The target is a DUF952 domain-containing protein from a Bacillota bacterium, or possibly one domain of it: MIYHITMPEIYEPMKEAGEYKIPTMEWEGFIHCLKRNQLLKVANGNYRDAKKIILLCIDETKVTSKVVEEDLYGMGETFVHVYGPINKEAVIRAVEWKPGKEGFTLPAGV

The starting design is an 83-residue minibinder: MEAVMKVVRAFEELDRKIRAGGLSLKERLDLVSEFMIDGGKVFKQQLAEAGNDEELKREIRRIKKEISKKLWALQKEHGIIIM

A model of the two together, with the target as the first chain:
Amino acid sequence: MIYHITMPEIYEPMKEAGEYKIPTMEWEGFIHCLKRNQLLKVANGNYRDAKKIILLCIDETKVTSKVVEEDLYGMGETFVHVYGPINKEAVIRAVEWKPGKEGFTLPAGV
Amino acid sequence: MEAVMKVVRAFEELDRKIRAGGLSLKERLDLVSEFMIDGGKVFKQQLAEAGNDEELKREIRRIKKEISKKLWALQKEHGIIIM
Repeated sequence: MIYHITMPEIYEPMKEAGEYKIPTMEWEGFIHCLKRNQLLKVANGNYRDAKKIILLCIDETKVTSKVVEEDLYGMGETFVHVYGPINKEAVIRAVEWKPGKEGFTLPAGV
Repeated sequence: MEAVMKVVRAFEELDRKIRAGGLSLKERLDLVSEFMIDGGKVFKQQLAEAGNDEELKREIRRIKKEISKKLWALQKEHGIIIM
């Protein structure tokens, strides 16, 4: 299972499409994904000011685009990069994720 | 190459706006997203227009890689990752 954190306004238009892609792929060519053990650090770090985010739970064995785990910029930590759109059947869950008073905690069943 | 240098200047402006502070998360994400979309289109077009000029293509790619590294560092430092 790999994970993608996105914003509601980015995710909502893509629900009706047969695939998930983001406009910023125009620069990088890939979608940033996370391992389970990176979720809390990224949510509480990079999304610390967010009131609501969307967590996509993705079965990497069903992703049709190339999936690569790499440390692209030599920052000392690997991330999962999907080089292309994520097909809809690979998205197992889409979870509305809100922080509590002390920050984000993992959603039920994640 | 003029279009590529416009993207370089656009990145410098983005960097200053983010580092100045006072922006909401949504504002920071919107600015970074807009830069990546607009800049990405410029680089794709410029690489296509370069045709078989491998020296020019190499220089364009070098500039993009430099911006990419700085953009990643900026996002990490200011709590922004486009995911």

The site includes the target's helical Pro23, Thr24, Glu26, Trp27 and Asn46, His32 on a strand, and Met7 and Tyr47 in loops. All three binder helices meet target Trp27, while the binder's tail, Ile80 to Met83, lies against target Thr24, His32, Asn46 and Tyr47. However plausible they seem, all structures and binding effects here are computed, not measured. Each mutant is compared with its parent sequence, the best design so far, and replaces it only if predicted to be better.

Following Leu71Ile and Met83Gln, how does the binder compare with its parent? It is predicted to bind worse. Ile71, on helix 3, gains a firmer contact with target Trp27, but the polar Gln83 leaves target His32 for Ile22, and binder Ile81 loses its backbone hydrogen bond to target Tyr47. The disturbed tail may outweigh the gain.

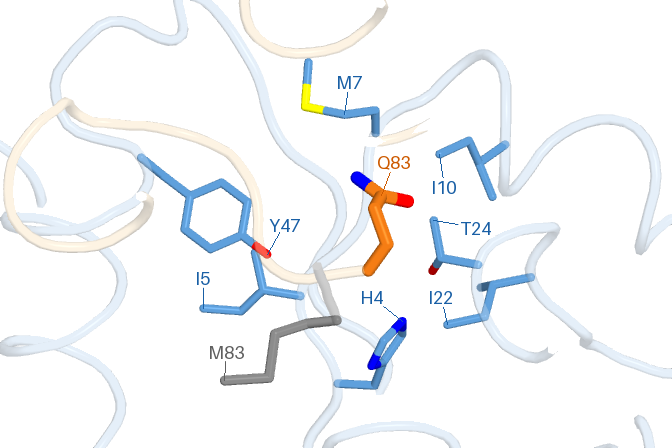
Met83Gln near target Ile10, Ile22, Thr24 and Tyr47, with the old side chain gray, the new one orange and target residues blue. Each close-up shows one of several predicted models, with close polar atoms joined by dashes; the text goes by what most predictions agree on, which may be fewer bonds.

Can you tell me whether binding gets worse or better with Leu71Phe and Ile82Val? Most likely neither, the prediction says. Phe71 gives up leucine's marginal contact with target Trp27, and the shorter Val82 only grazes target Thr24 and Tyr47. The tail's bond to Tyr47 goes here too, so losing it need not be costly.

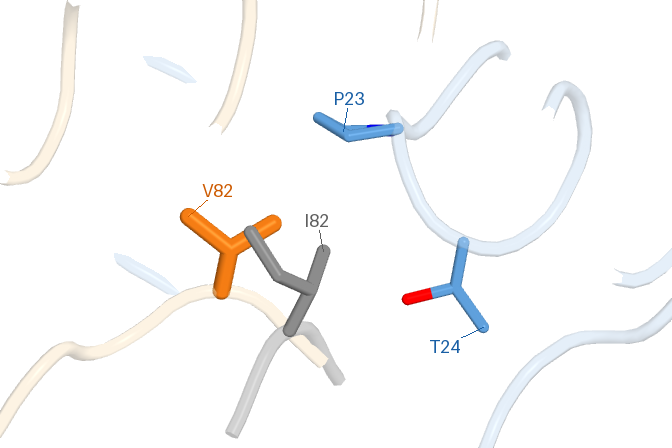
Ile82Val beside target Pro23 and Thr24.

How does binding shift, if at all, with Leu25Phe and Lys41Gly? It is not expected to shift appreciably. On helix 2, the larger Phe25 keeps leucine's contacts with target Asp49 and Ala50 and adds Met7, while Gly41 has no side chain to reach target Glu26. Gain and loss may cancel, or neither may matter much.

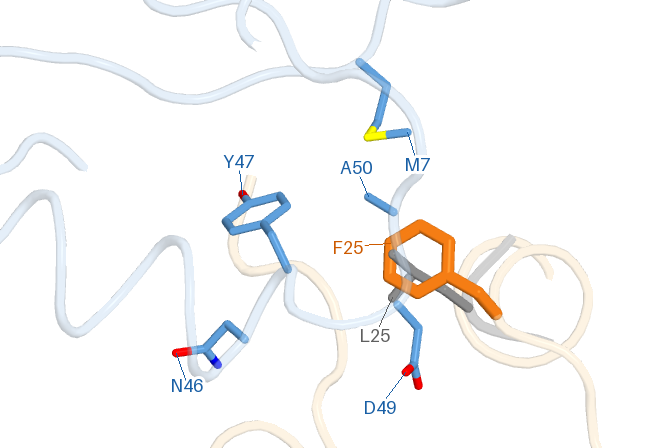
Leu25Phe among target Met7, Tyr47, Asp49 and Ala50.

After Lys64His and Ile81Val, how does the mutant compare? It is predicted to bind far better, and becomes the parent sequence. His64, on helix 3, keeps lysine's contact with target Trp27 and the hydrogen bond to its backbone, and adds a bond to its side chain. Val81 holds target Asn46 and Tyr47 as isoleucine did. Helix 2 gains contacts with target Glu9 and Pro23, while binder Arg28 loses its salt bridge to target Asp49. A compact, rigid imidazole may suit Trp27 better than flexible lysine, though the two substitutions cannot be separated.

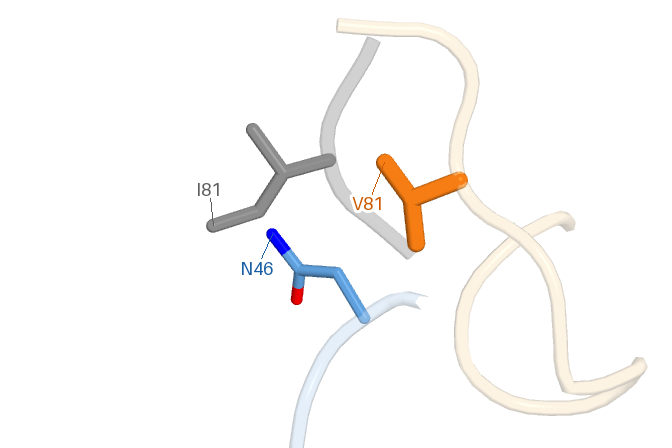
Ile81Val beside target Asn46.

Does binding get worse or better with Phe35Val and Ile82Trp? Far worse, in all likelihood, by the prediction. Phe35 on helix 2 rests against target Trp27, which the smaller valine scarcely reaches. Ile82, in contact with target Ile10 in this parent, gives way to a bulky ring that only brushes Thr24 and Tyr47. Both hydrophobic fits appear spoiled.

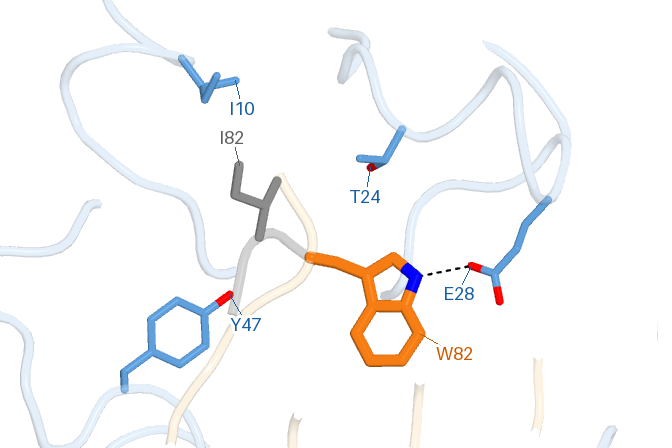
Ile82Trp among target Ile10, Thr24, Glu28 and Tyr47.

Is there any shift with Gly40Arg, Lys76Thr and Ile80Asn? Predicted binding shifts sharply downward. Arg40 on helix 2 reaches target Glu26 and Trp27 and bonds to the Glu26 backbone, while positions 76 and 80 remain marginal. However, binder Val7 loses target Trp27 and binder Ile37 loses Glu26. Making room for arginine in place of glycine may displace these neighbors.

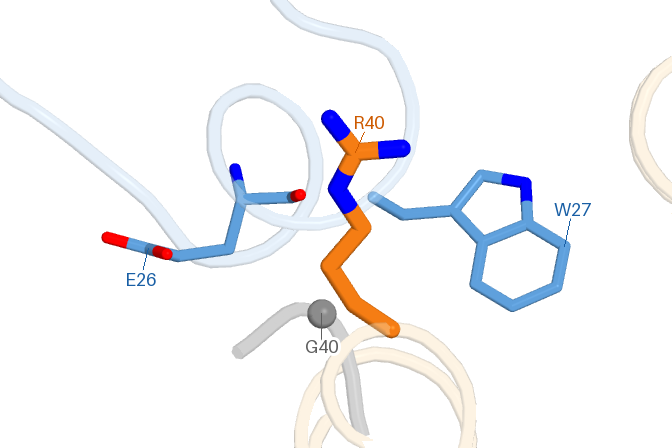
Gly40Arg beside target Glu26 and Trp27.

Following Met36Asn, Ile37Lys and Phe43Ser, how does the binder fare? It is expected to bind far worse. Three hydrophobic side chains on helix 2 turn polar. Asn36 still meets target Pro23 and Trp27 and adds Thr24, but Lys37 keeps only Pro23, losing Glu26, and Ser43 hardly reaches Trp27. Polar groups are probably poor cover for the proline and indole rings.

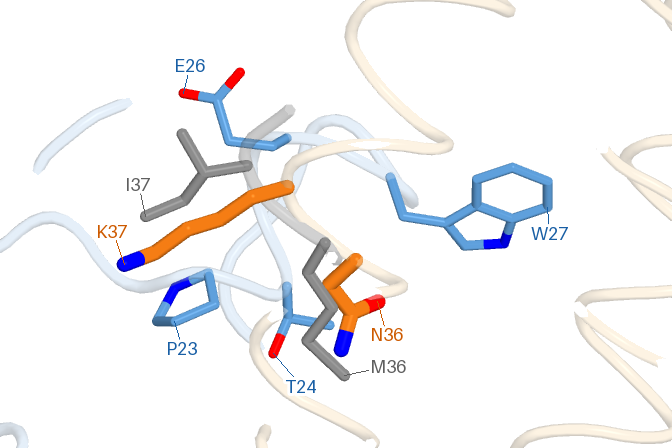
Met36Asn and Ile37Lys against target Pro23, Thr24, Glu26 and Trp27.

Can you tell whether Leu29Asn, His64Tyr and Ser68Arg help or hinder? Most likely they hinder greatly, and the mutant cannot be placed on the target with confidence. In the parent, Leu29 touches target Met7 and Glu9, while His64 and Ser68 hydrogen-bond to target Trp27. Larger side chains could crowd that tryptophan, but without a reliable structure this is conjecture.

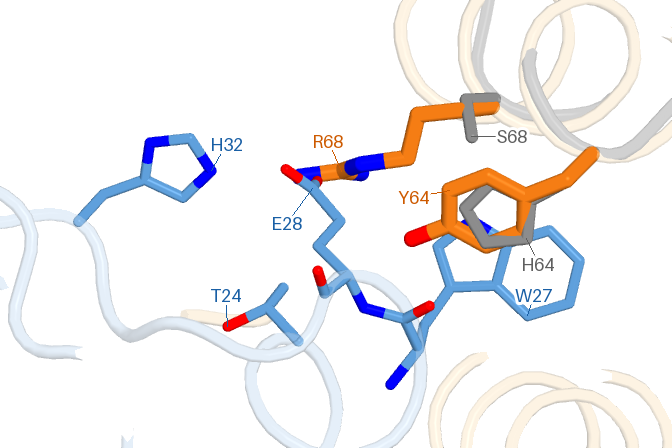
His64Tyr and Ser68Arg laid onto the parent's pose, near target Thr24, Trp27, Glu28 and His32.

Which way, if any, does binding move with Leu25Thr and Phe35Asp? It is computed to move far downward. Thr25 gives up leucine's contact with target Met7 and only skims Asp49 and Ala50. Asp35 loses target Trp27 altogether. Replacing an aromatic ring with a carboxylate, which is costly to bury, plausibly does much of the damage.

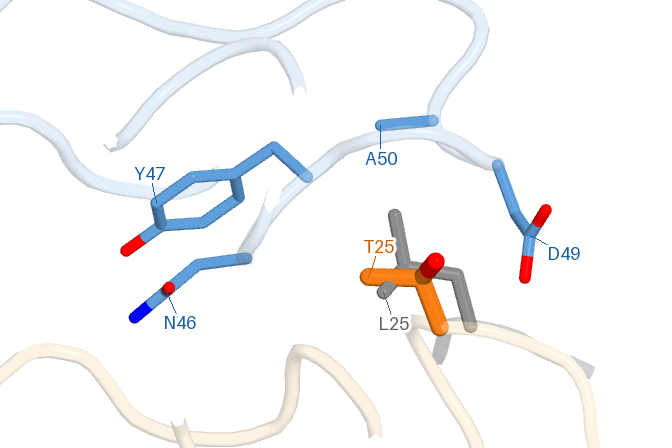
Leu25Thr near target Asn46, Tyr47, Asp49 and Ala50, with the old binder laid onto the new pose.

With Leu25Ile, Leu29Ile and Glu77Met, how does the mutant compare with its parent? It is predicted to bind worse. Ile25 loosens on target Met7, while Ile29 keeps Met7 and trades Glu9 for Ile10. Position 77, on helix 3, has no lasting contact either way. Isoleucine branches nearer the backbone than leucine, which may suit both the helix and this patch less well.

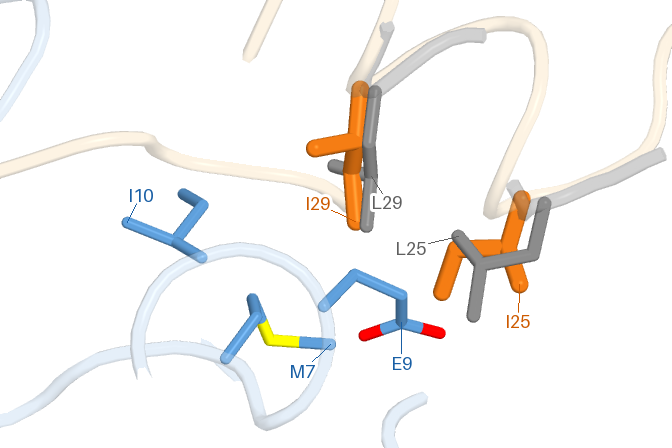
Leu25Ile and Leu29Ile facing target Met7, Glu9 and Ile10.

Is binding worse or better with Val7Tyr, Gly39Ile and Ile67Trp? Worse, according to the prediction. All three enlarge side chains around target Trp27. Ile39 gains contact with it and Trp67 keeps contact, but Tyr7 on helix 1 nearly loses it, and binder Phe43 does lose it. The pocket seems to have little room for so much bulk.

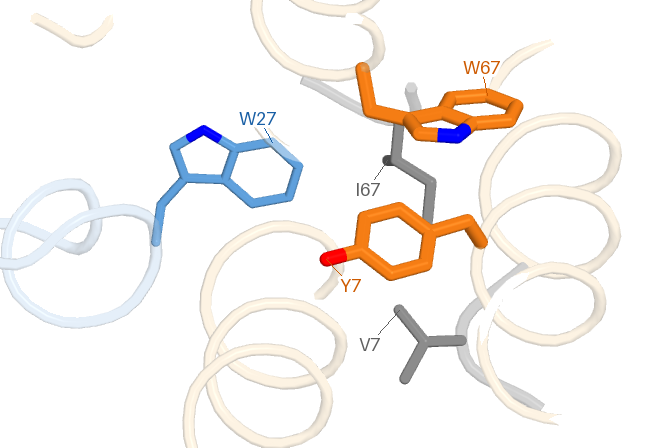
Val7Tyr and Ile67Trp around target Trp27.

Could you say how binding shifts, if at all, with Glu77Lys and Ile82Val? The expected shift is downward. Lys77 gains a backbone hydrogen bond to target Arg48, but Val82 exchanges target Ile10 for Thr24, and helix 2 loses contacts with target Glu9 and Pro23. Valine was tolerated earlier, so its cost, if any, may depend on the parent.

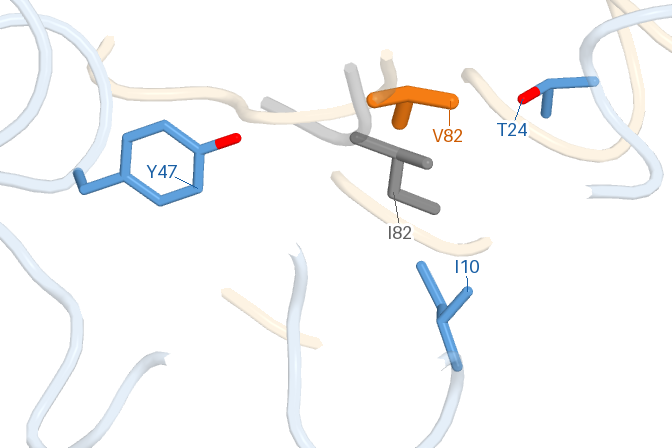
Ile82Val among target Ile10, Thr24 and Tyr47.

Following Met36His, Ile82Asp and Met83Leu, where does the binder stand? It is predicted to bind far worse. His36 keeps target Pro23 and Trp27 and adds a hydrogen bond to Thr24. Yet charged Asp82 has only faint contact with hydrophobic target Ile10, and where Met83 reached target His32, Leu34, Val42 and Tyr47, leucine retains just Tyr47. That recess probably suits methionine's long, flexible chain.

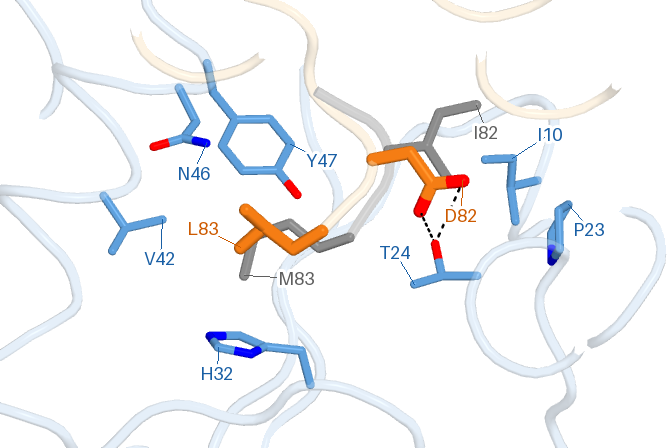
Ile82Asp and Met83Leu among target Ile10, Thr24, His32, Val42 and Tyr47.

Do Met36Gln and Glu77Met make binding worse or better? The prediction leans to worse. Gln36 keeps target Trp27 but moves from Pro23 to Thr24, and binder Leu29 loses target Met7 and Glu9. Met77 gains a backbone hydrogen bond to target Arg48. An amide may cover the proline less well than methionine, although Glu77Met could also contribute.

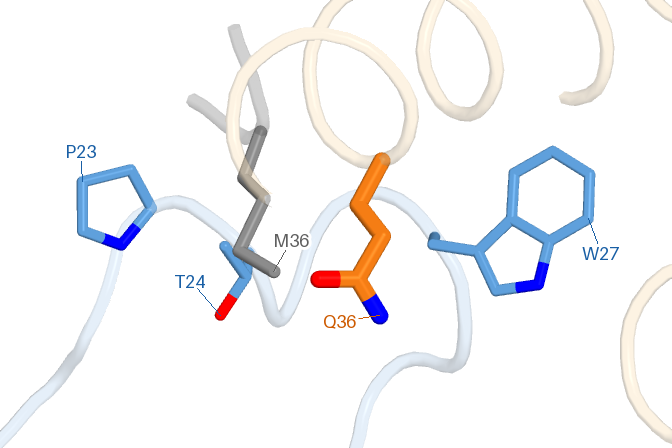
Met36Gln beside target Pro23, Thr24 and Trp27.

What shift, if any, comes with Leu25Phe, Lys76Leu and Ile80Gln? Modelled binding shifts downward. Phe25 spreads from target Met7 to Tyr47, Asp49 and Ala50, Gln80 gains backbone hydrogen bonding to target Asn46, and Leu76 stays peripheral. Meanwhile, binder Leu29 and Ser33 lose target Met7, Glu9 and Pro23. The Arg28 salt bridge to target Asp49 returns, as in several other weaker mutants, perhaps marking a less favorable seating of helix 2.

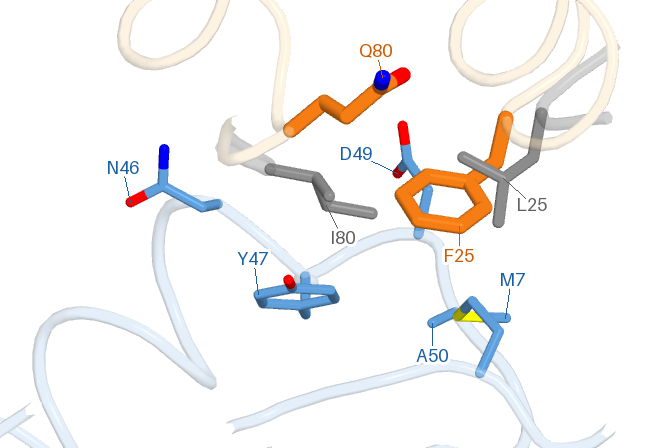
Leu25Phe and Ile80Gln near target Met7, Asn46, Tyr47 and Asp49, with the old binder laid onto the new pose.

After Leu23Lys, Arg28Met and Ile67Leu, how does the mutant compare? It is predicted to bind better, and becomes the parent sequence. Loop position 23 and helix position 28 make no lasting target contact before or after. Leu67 meets target Trp27 as isoleucine did, binder Leu71 joins it, and binder Lys76 bonds to the backbone of target Gly45, although His64 loses its bond to the Trp27 side chain. Leucine may let helix 3 settle more snugly, but no substitution can be credited alone.

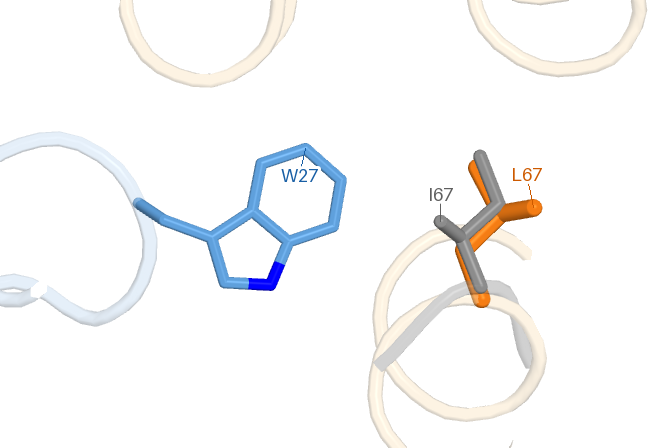
Ile67Leu against target Trp27.

Can you tell me whether binding gets worse or better with Lys26Tyr and Ser33Val? Far worse is the computed answer. On helix 2, Tyr26 improves on lysine's slight contact with target Glu9, and Val33 meets target Pro23 as serine did. However, binder Ile37 loses Pro23, and binder Met83 loses its backbone pairing with target His32. Added bulk may unsettle the tail, though the contacts do not fully explain so large a drop.

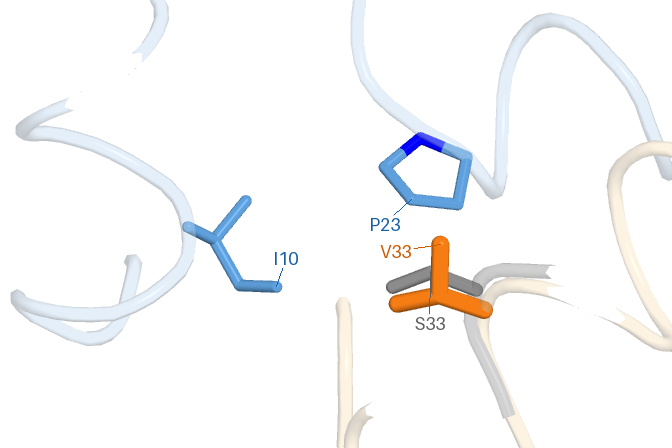
Ser33Val beside target Ile10 and Pro23.

How does binding shift, if at all, with Ile37Arg, Gly39Arg and Val81Ala? It is predicted to fall steeply, and no dependable bound arrangement emerges. In the parent, Ile37 covers target Pro23 and Glu26, Gly39 lies at the edge of target Trp27, and Val81 rests on target Asn46 and Tyr47. Long, charged arginines may crowd the first two places while alanine underfills the third.

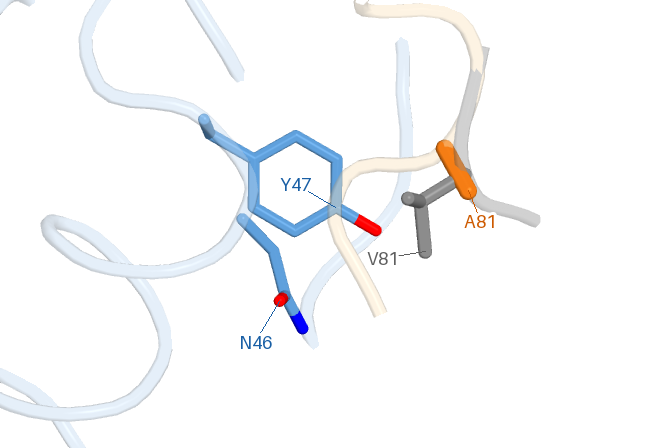
Val81Ala laid onto the parent's pose, beside target Asn46 and Tyr47.

The best design overall carries Leu23Lys, Arg28Met, Lys64His, Ile67Leu and Ile81Val, and is predicted to bind far better than the start, with a confidently modelled interface: MEAVMKVVRAFEELDRKIRAGGKSLKEMLDLVSEFMIDGGKVFKQQLAEAGNDEELKREIRRIHKELSKKLWALQKEHGIVIM

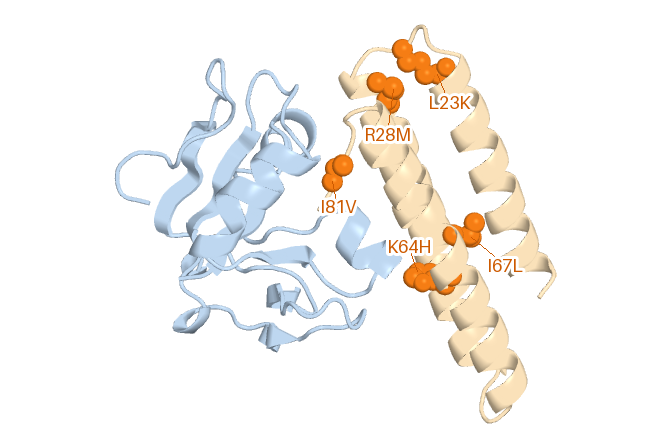
The final complex, with the target pale blue, the binder pale orange and side chains that differ from the start as orange spheres.

So what does this target want from a binder? The predictions favor, above all, a fitted hydrophobic pocket around target Trp27, built from binder Val7, Phe35, Met36, Phe43, Leu67 and Leu71, with compact hydrogen-bonding partners at His64 and Ser68. Along helix 2, they favor leucines at 25 and 29 for target Met7 and Glu9, and small Ser33 with hydrophobic Met36 and Ile37 for target Pro23.

At the binder's far end, the favored arrangement has Trp72 and Lys76 at target Asn46, Val81 against Asn46 and Tyr47, and Ile82 against Ile10. Met83 reaches target His32, Leu34, Val42 and Tyr47, and the tail's backbone bonds to Thr24, His32 and Tyr47.

Since substitutions came in groups, these preferences are inferences. The predictions argue against polar or charged replacements at the hydrophobic positions, extra bulk around target Trp27 or at binder positions 33 and 82, and arginine in place of binder Gly39 or Gly40. Nor do they reward a new hydrogen bond or salt bridge that comes at the expense of the hydrophobic fit.